# A nanobody against an Asp23/Gls24 family protein, mutation by mutation

The target was an Asp23/Gls24 family protein from Actinomycetes, possibly a single domain of it: MTTEELAQQVAAAVRAHPAVARLDGGAFGAVATYLPGRRLVGVRIGEGDEPVEVAVVLHADQPIPEVVRALRRDVSRICGGAAVDITVSDLAIPDEA

The starting nanobody, numbered sequentially along the chain: QVQLVESGGGLVQAGGSLRLSCGASGTIVILDGMGWYRQASGKQRELVASISIVGGTLYADSVKGRFTISRDNAKNTVYLQMNSLKPEDTAVYYCKAISVTGDDTYDYWGQGTQVTVSS

Predicted starting complex, target first:
């Protein structure tokens, strides 16, 4: 599995999580994976013993520590037990409509 | 193209149990996440439980220890075992599934199944 394929699987799992509003690039857009012709925002696969980095916007009505633990567990399983850093860069207000 | 059909709802006395099932049908689709939401009359829909493609779970505080979510990926089916039911669990329960393809996220909702817990 290529680094690009792994990053896409991580992004899919994170975007599917009910507490996640969207992926985000973190400070200065640093959390990203380059794909042909575009950037995959919010996931960076580390080199060597570097952690996998994920940056997210969470829905505001969710229990942040529990969500972060759930995301870390899922991403680590996808990445074969790698260390995972989760950054919550913002909170989204639920749609009132 | 995914259709979700819930079953297993009904009327039960407080302290009882129910098991909800939600099957997905349609075009071959990888479901990256599945879960259950509920909406009591006059209230907003709330997350009850979710389960990821790798089996990670998340529960609302109000149901922890009483409800258990599980999924059968081969059947594209998610279950909610509801034990020690209370009148405040009365609601319409909705199944939700999420498929992520490329940069797109697709949400699918069932029509809902009524759960009524009498005191």

All structures and outcomes below were computed with a structural model, so they are plausible predictions that no measurement has confirmed.

## The loops near the target's R15 and A16

Round 1 tried D103R in CDR3, and the result was a large predicted loss. D103 had formed a salt bridge with the target's R38 and a backbone hydrogen bond to its R15. The variant could not be placed reliably on the target, probably because it brought a positive charge up against these arginines.

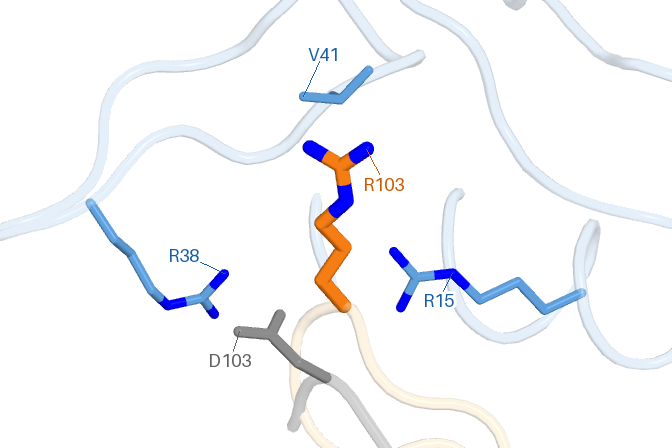
D103R near the target's R15, R38 and V41, with the old side chain gray, the new one orange and target residues blue. The close-ups each come from a single predicted structure, whose polar contacts are dashed; the text follows the consensus of the predictions, so the two can differ.

In round 2, D32L in CDR1 came out far behind in the prediction. The aspartate had only grazed the target's A12 and A16. Leucine might seem a natural partner for alanines, yet the model found no convincing complex, and such faint contacts do not explain why.

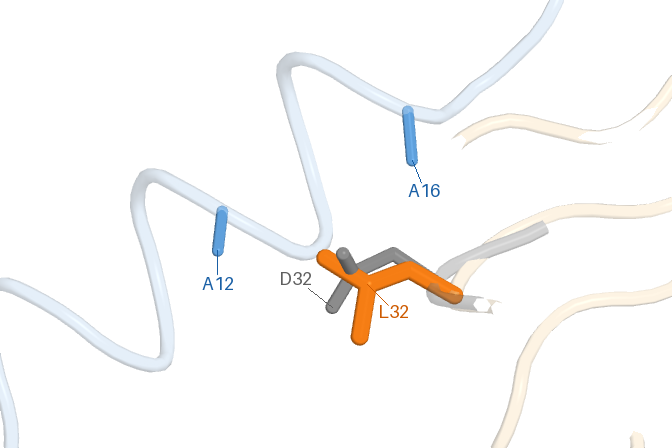
D32L, superimposed beside the target's A12 and A16.

Round 3 tested D32N at the same position, which was predicted to improve binding and became the running best. Asparagine brushed the target's A12 and A16 just as lightly as aspartate had. Read alongside the leucine result, this suggests that the site suits a polar side chain but does better without the negative charge.

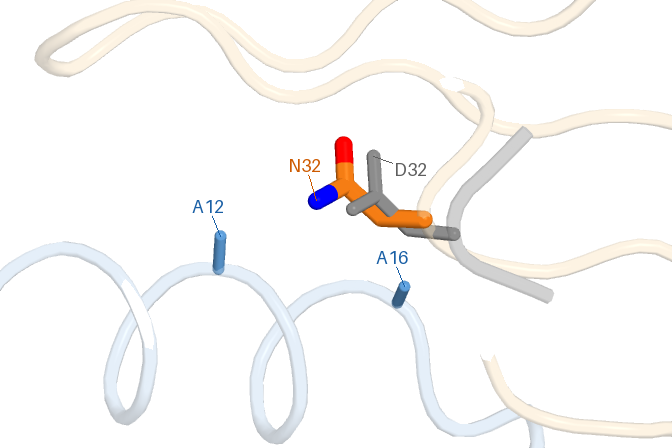
D32N next to the target's A12 and A16.

T105P, in round 4, was computed to be unfavorable. This CDR3 threonine had hydrogen-bonded to the target's R15, which proline hardly reached. The pose shifted, and the binder's V100 and G102 lost their contacts with R15 too. Proline lacks a hydroxyl and restricts the backbone, so it may have disturbed the whole loop.

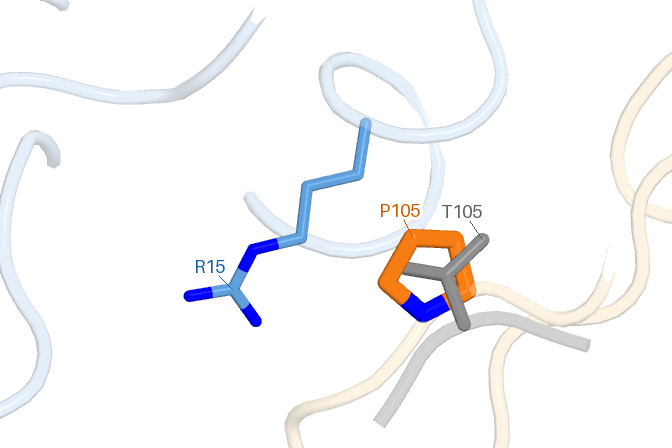
T105P alongside the target's R15.

## CDR2 and the neighboring loops

Round 5 brought V54D in CDR2, predicted to be severely damaging. The valine had rested against the target's D74 and R77, with its backbone hydrogen-bonded to R77. No dependable binding geometry emerged for the variant. Although aspartate could in principle pair with R77, it likely sacrificed nonpolar contact and was repelled by D74.

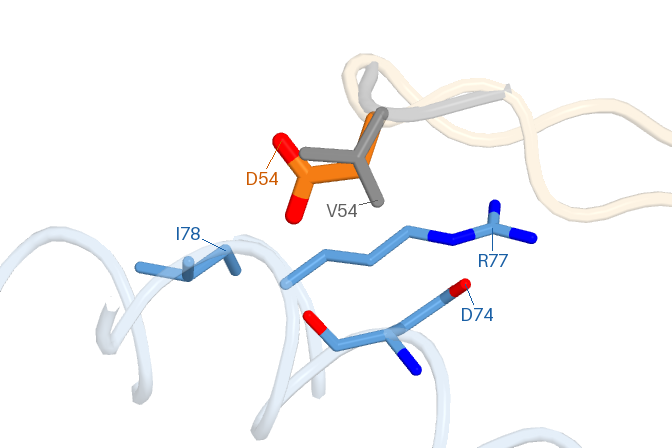
V54D, overlaid near the target's D74, R77 and I78.

With I98V in CDR3, round 6 produced a predicted gain and a new running best. Valine, shorter by one carbon, still lay against the target's A16. Elsewhere, the binder's N32 settled against A16, I53 against A13 and V54 against I78, while L47 lost touch with the target's P18. The smaller side chain may have let CDR1 and CDR2 sit closer.

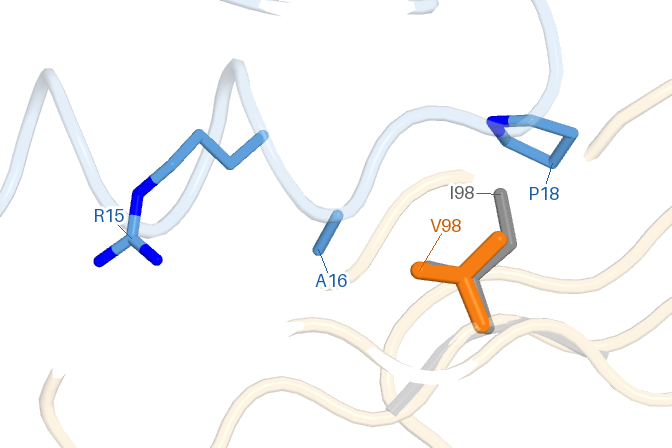
I98V, superimposed near the target's R15, A16 and P18.

Round 7's mutation, S52F in CDR2, was predicted to impair binding heavily. The serine had made a hydrogen bond to the target's D74, and without it the modelled placement became uncertain. Phenylalanine has no hydroxyl to offer that carboxylate, and its ring was probably too big for the space.

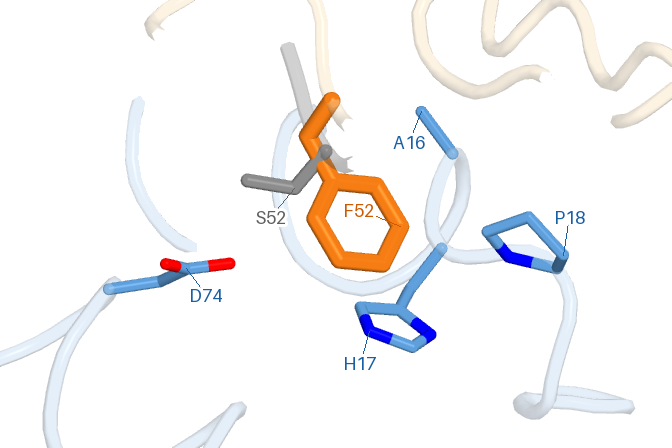
S52F, overlaid among the target's A16, H17, P18 and D74.

Round 8 paired I30D with L31R in CDR1, and the pair came out ahead in the prediction, so both were carried forward. Neither position held a lasting contact with the target before or after. However, the binder's G33 gained a backbone-to-backbone hydrogen bond with the target's A16, as N32 lost its close fit there. Replacing exposed hydrophobic residues with charged ones may have reshaped the loop, though neither mutation can be credited alone.

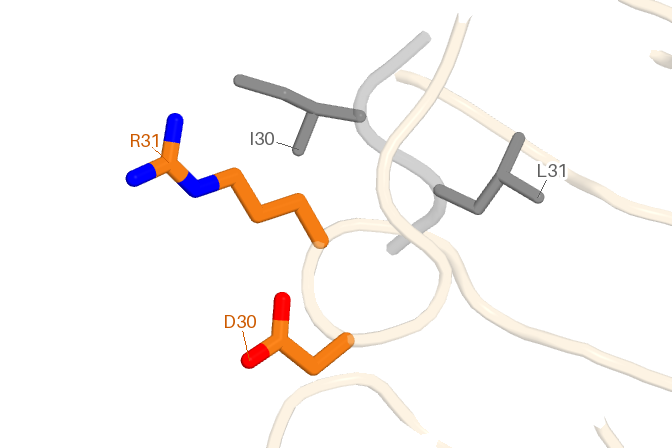
I30D and L31R, with old and new binders superimposed and no target residue close enough to draw.

In round 9, S52I and G55L together gave a steep predicted loss. S52 had supplied the hydrogen bond to the target's D74, while G55 had just skimmed its R77. The model could not settle on a complex. Losing the serine hydroxyl again was a plausible cause, but leucine might also have strained the CDR2 turn.

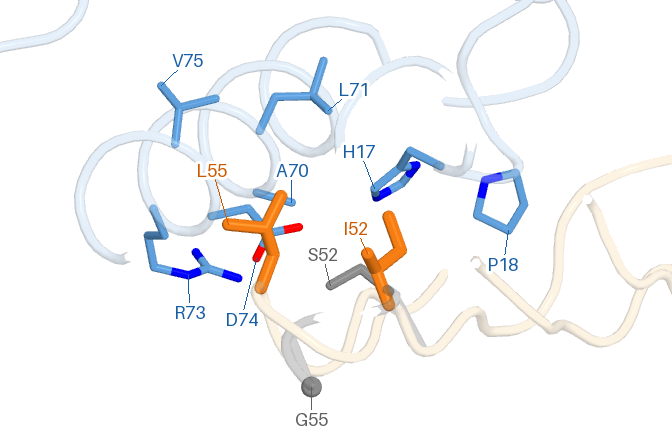
S52I and G55L, overlaid near the target's H17, P18, A70, R73 and D74.

Round 10 combined V100W and D103E in CDR3, which were computed to be strongly unfavorable. V100 had nestled against the target's R15 and A16, whereas tryptophan lay against A12. Glutamate preserved the salt bridge with the target's R38 but lost the backbone hydrogen bond to R15, and the binder's T105 traded its hydrogen bond to R15 for simple contact. Either larger side chain could have loosened the loop's hold on that arginine.

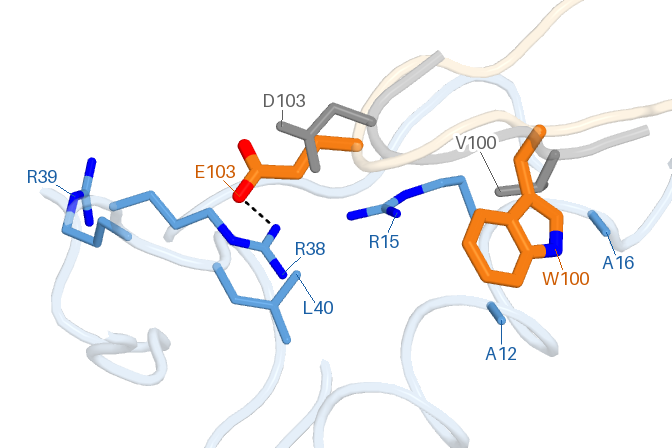
V100W and D103E near the target's A12, R15, A16 and R38.

G56N in CDR2, the mutation of round 11, fell far behind in the prediction. Glycine had made only glancing contact with the target's D74 and R77, and asparagine formed hydrogen bonds to both. These contacts do not account for the loss. One possibility is that the turn needs a backbone shape that glycine adopts most easily.

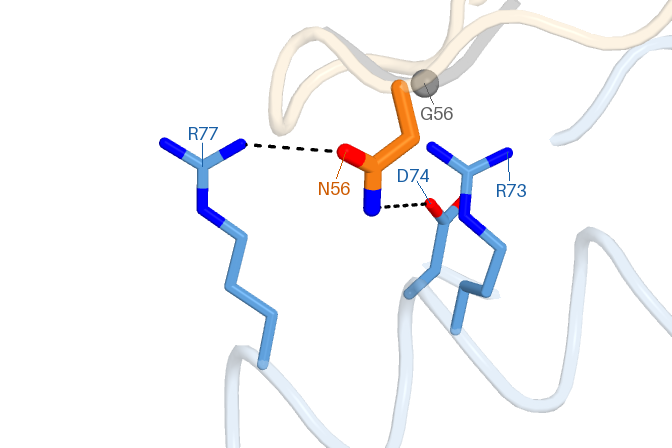
G56N beside the target's R73, D74 and R77.

## The tip of CDR3

Round 12 introduced D104Y, which was predicted to be tolerated, with no real change, and was not kept. The backbone of D104 had hydrogen-bonded to the target's R15, while tyrosine made no persistent contact. That bond seemed dispensable, perhaps because neighboring residues also held R15.

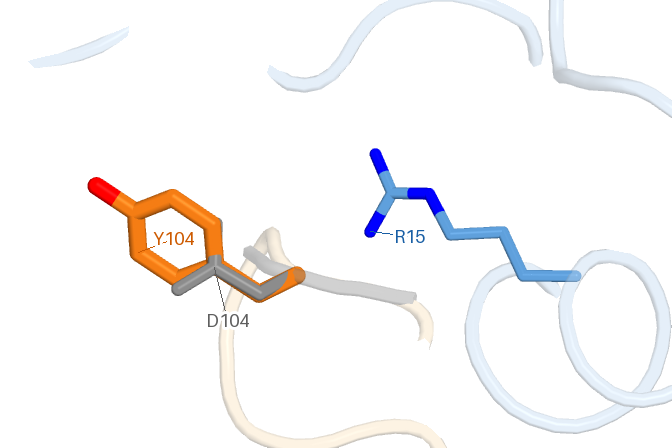
D104Y near the target's R15.

In round 13, G102S came out about level in the prediction, leaving the running best unchanged. The backbone hydrogen bonds from the binder's G102 and D103 to the target's R15 disappeared, and serine stayed at the fringe of that arginine. The backbone of the binder's T101 bonded to it instead, which may have compensated.

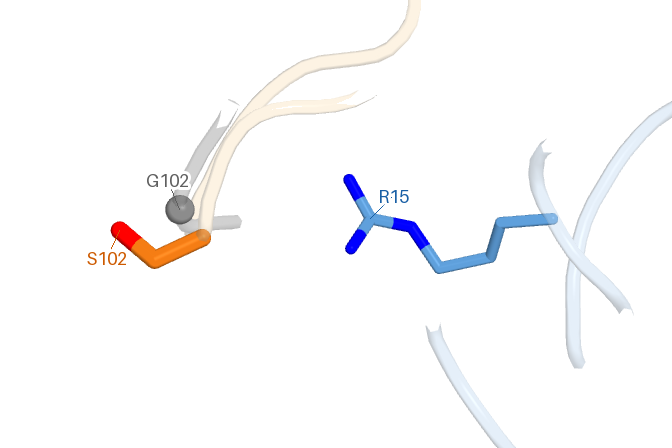
G102S next to the target's R15.

## Around the target's P18 and the adjacent helices

Round 14 tried G33F in CDR1, and it was predicted to be highly damaging. G33 had come close enough to the target's A16 for their backbones to hydrogen-bond. The variant had no trustworthy docked position, likely because so close an approach left no room for an aromatic ring.

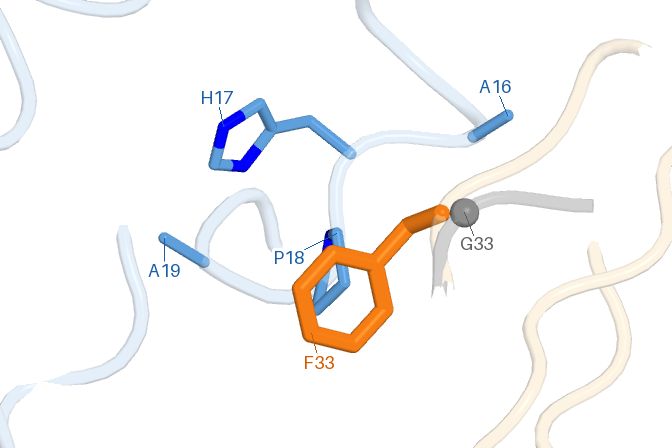
G33F, superimposed near the target's A16, H17, P18 and A19.

A large predicted loss followed L58R in round 15. This CDR2 leucine had lain across the target's helical residues E66, V67 and A70. Arginine might have paired with E66, but no clear binding mode was found. It probably fitted the nonpolar V67 and A70 poorly, and it brought a positive charge near the target's R69 and R73.

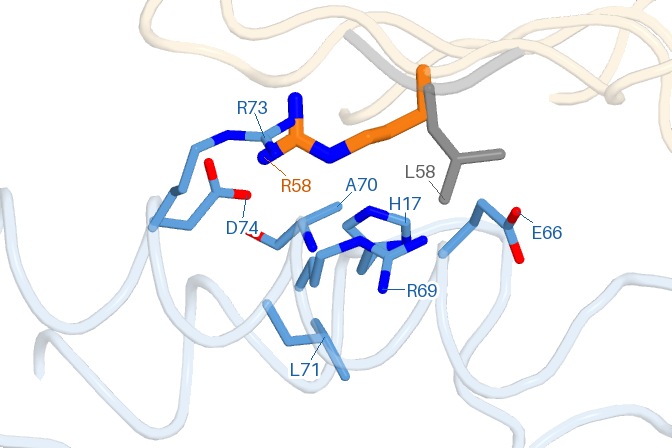
L58R, overlaid near the target's E66, R69, A70 and R73.

Round 16 tested S50L in CDR2, computed to be deeply unfavorable. The small serine had sat directly against the target's P18, and with leucine the model could no longer position the binder with any certainty. Leucine often suits a proline ring, but here its bulk presumably took up the space that P18 needed.

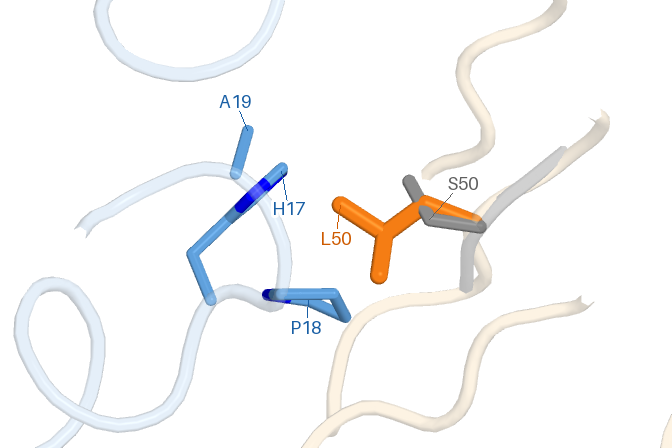
S50L, superimposed beside the target's H17, P18 and A19.

G33K and S52N, made together in round 17, were predicted to impair binding sharply. The original hydrogen bonds, from G33 to the target's A16 and from S52 to its D74, gave way to a different pose. There K33 formed a salt bridge with the target's D49 and a backbone bond with G80, while N52 bonded to the backbone of G46 and leaned on G48. The blame cannot be divided, but the result fitted the idea that both positions need small residues.

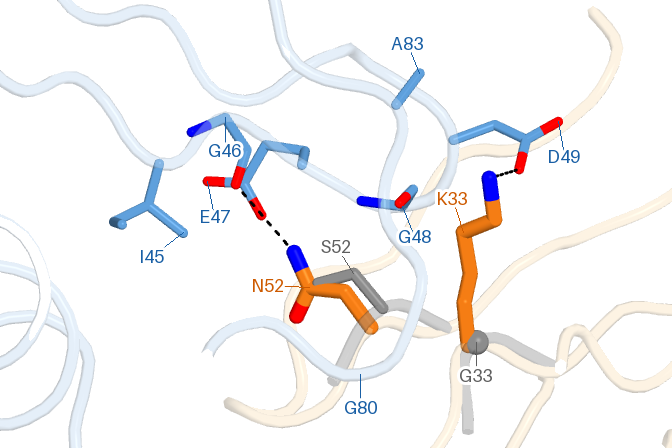
G33K and S52N, with the binders superimposed near the target's G46, G48, D49 and G80.

## The flanks of CDR3

In round 18, D107S was predicted to be advantageous and joined the running best. Neither aspartate nor serine touched the target consistently. Nearby, though, the binder's K96 gained a salt bridge with the target's D95, and framework residue W109 came to rest against the target's D95 and E96. Removing a negative charge may have let this acidic tail approach, or freed K96 to pair with it.

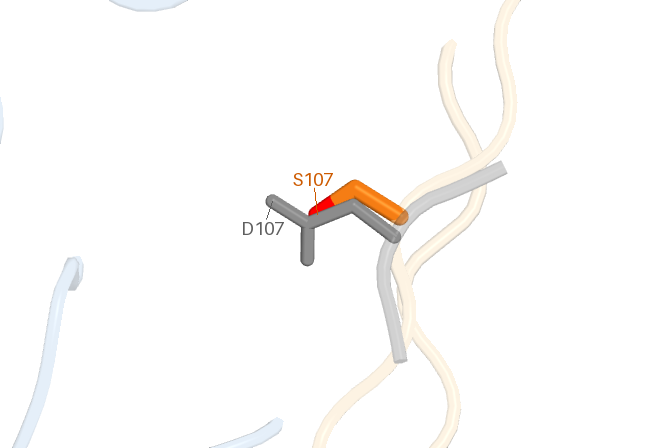
D107S, with no target residue near enough to be drawn.

Round 19 made V98H, which came out a long way behind in the prediction. Valine had fitted against the target's A16 and P18. Histidine kept those contacts, added H17, and hydrogen-bonded to the target's backbone at R15, H17 and V20. Meanwhile the binder's Y37 switched its hydrogen bond from the target's P18 backbone to Q62, D103 swapped its backbone bond to R15 for a salt bridge, and K96 lost the target's D95. Since valine had also beaten isoleucine, extra bulk here probably displaced the surrounding contacts.

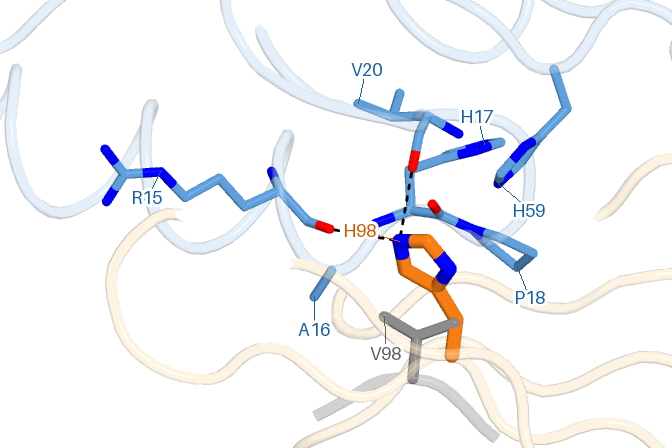
V98H among the target's R15, A16, H17, P18 and V20.

## What the target wants

The best design overall came from round 18 and carried I30D, L31R, D32N, I98V and D107S. It came out far ahead of the start in the prediction, with a confidently modelled interface.

Its sequence: QVQLVESGGGLVQAGGSLRLSCGASGTIVDRNGMGWYRQASGKQRELVASISIVGGTLYADSVKGRFTISRDNAKNTVYLQMNSLKPEDTAVYYCKAVSVTGDDTYSYWGQGTQVTVSS

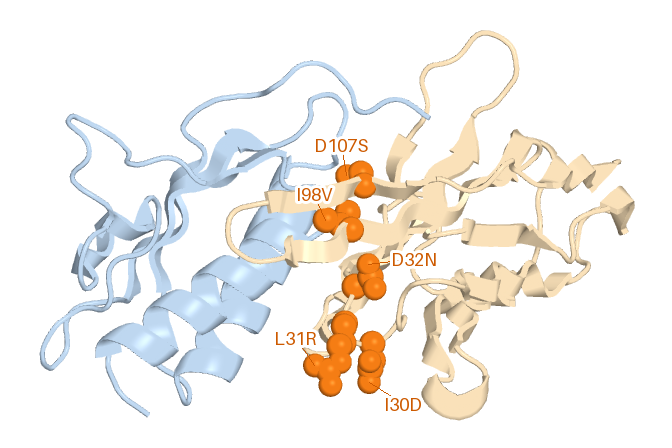
The whole final complex, with the target pale blue, the binder pale orange and side chains that differ from the start as orange spheres.

The predictions favor a close fit of small residues around the target's A16 and P18: glycine at binder position 33, serine at 50 and valine at 98, with the binder's Y37 and K96 hydrogen-bonding to the P18 backbone. At the target's R15 and R38, they favor keeping V100, an aspartate at 103 and the hydrogen-bonding T105, while positions 102 and 104 allowed some variation.

Along the target's helix from E66 to I78, the predicted preference is for a small hydrogen-bond donor at binder position 52 facing D74, nonpolar side chains at 54 and 58, and glycine at 56. At the edges, the predictions favor neutral polar residues at 32 and 107 and the charged pair at 30 and 31, with the binder's K96 and W109 meeting the target's acidic tail.

The changes to avoid, by these predictions, are added bulk at the snug positions, charges at 54 or 58, a positive charge at 103, leucine at 32 and proline at 105. New hydrogen bonds alone were a poor guide, since G56N and V98H both made them and both gave large predicted losses.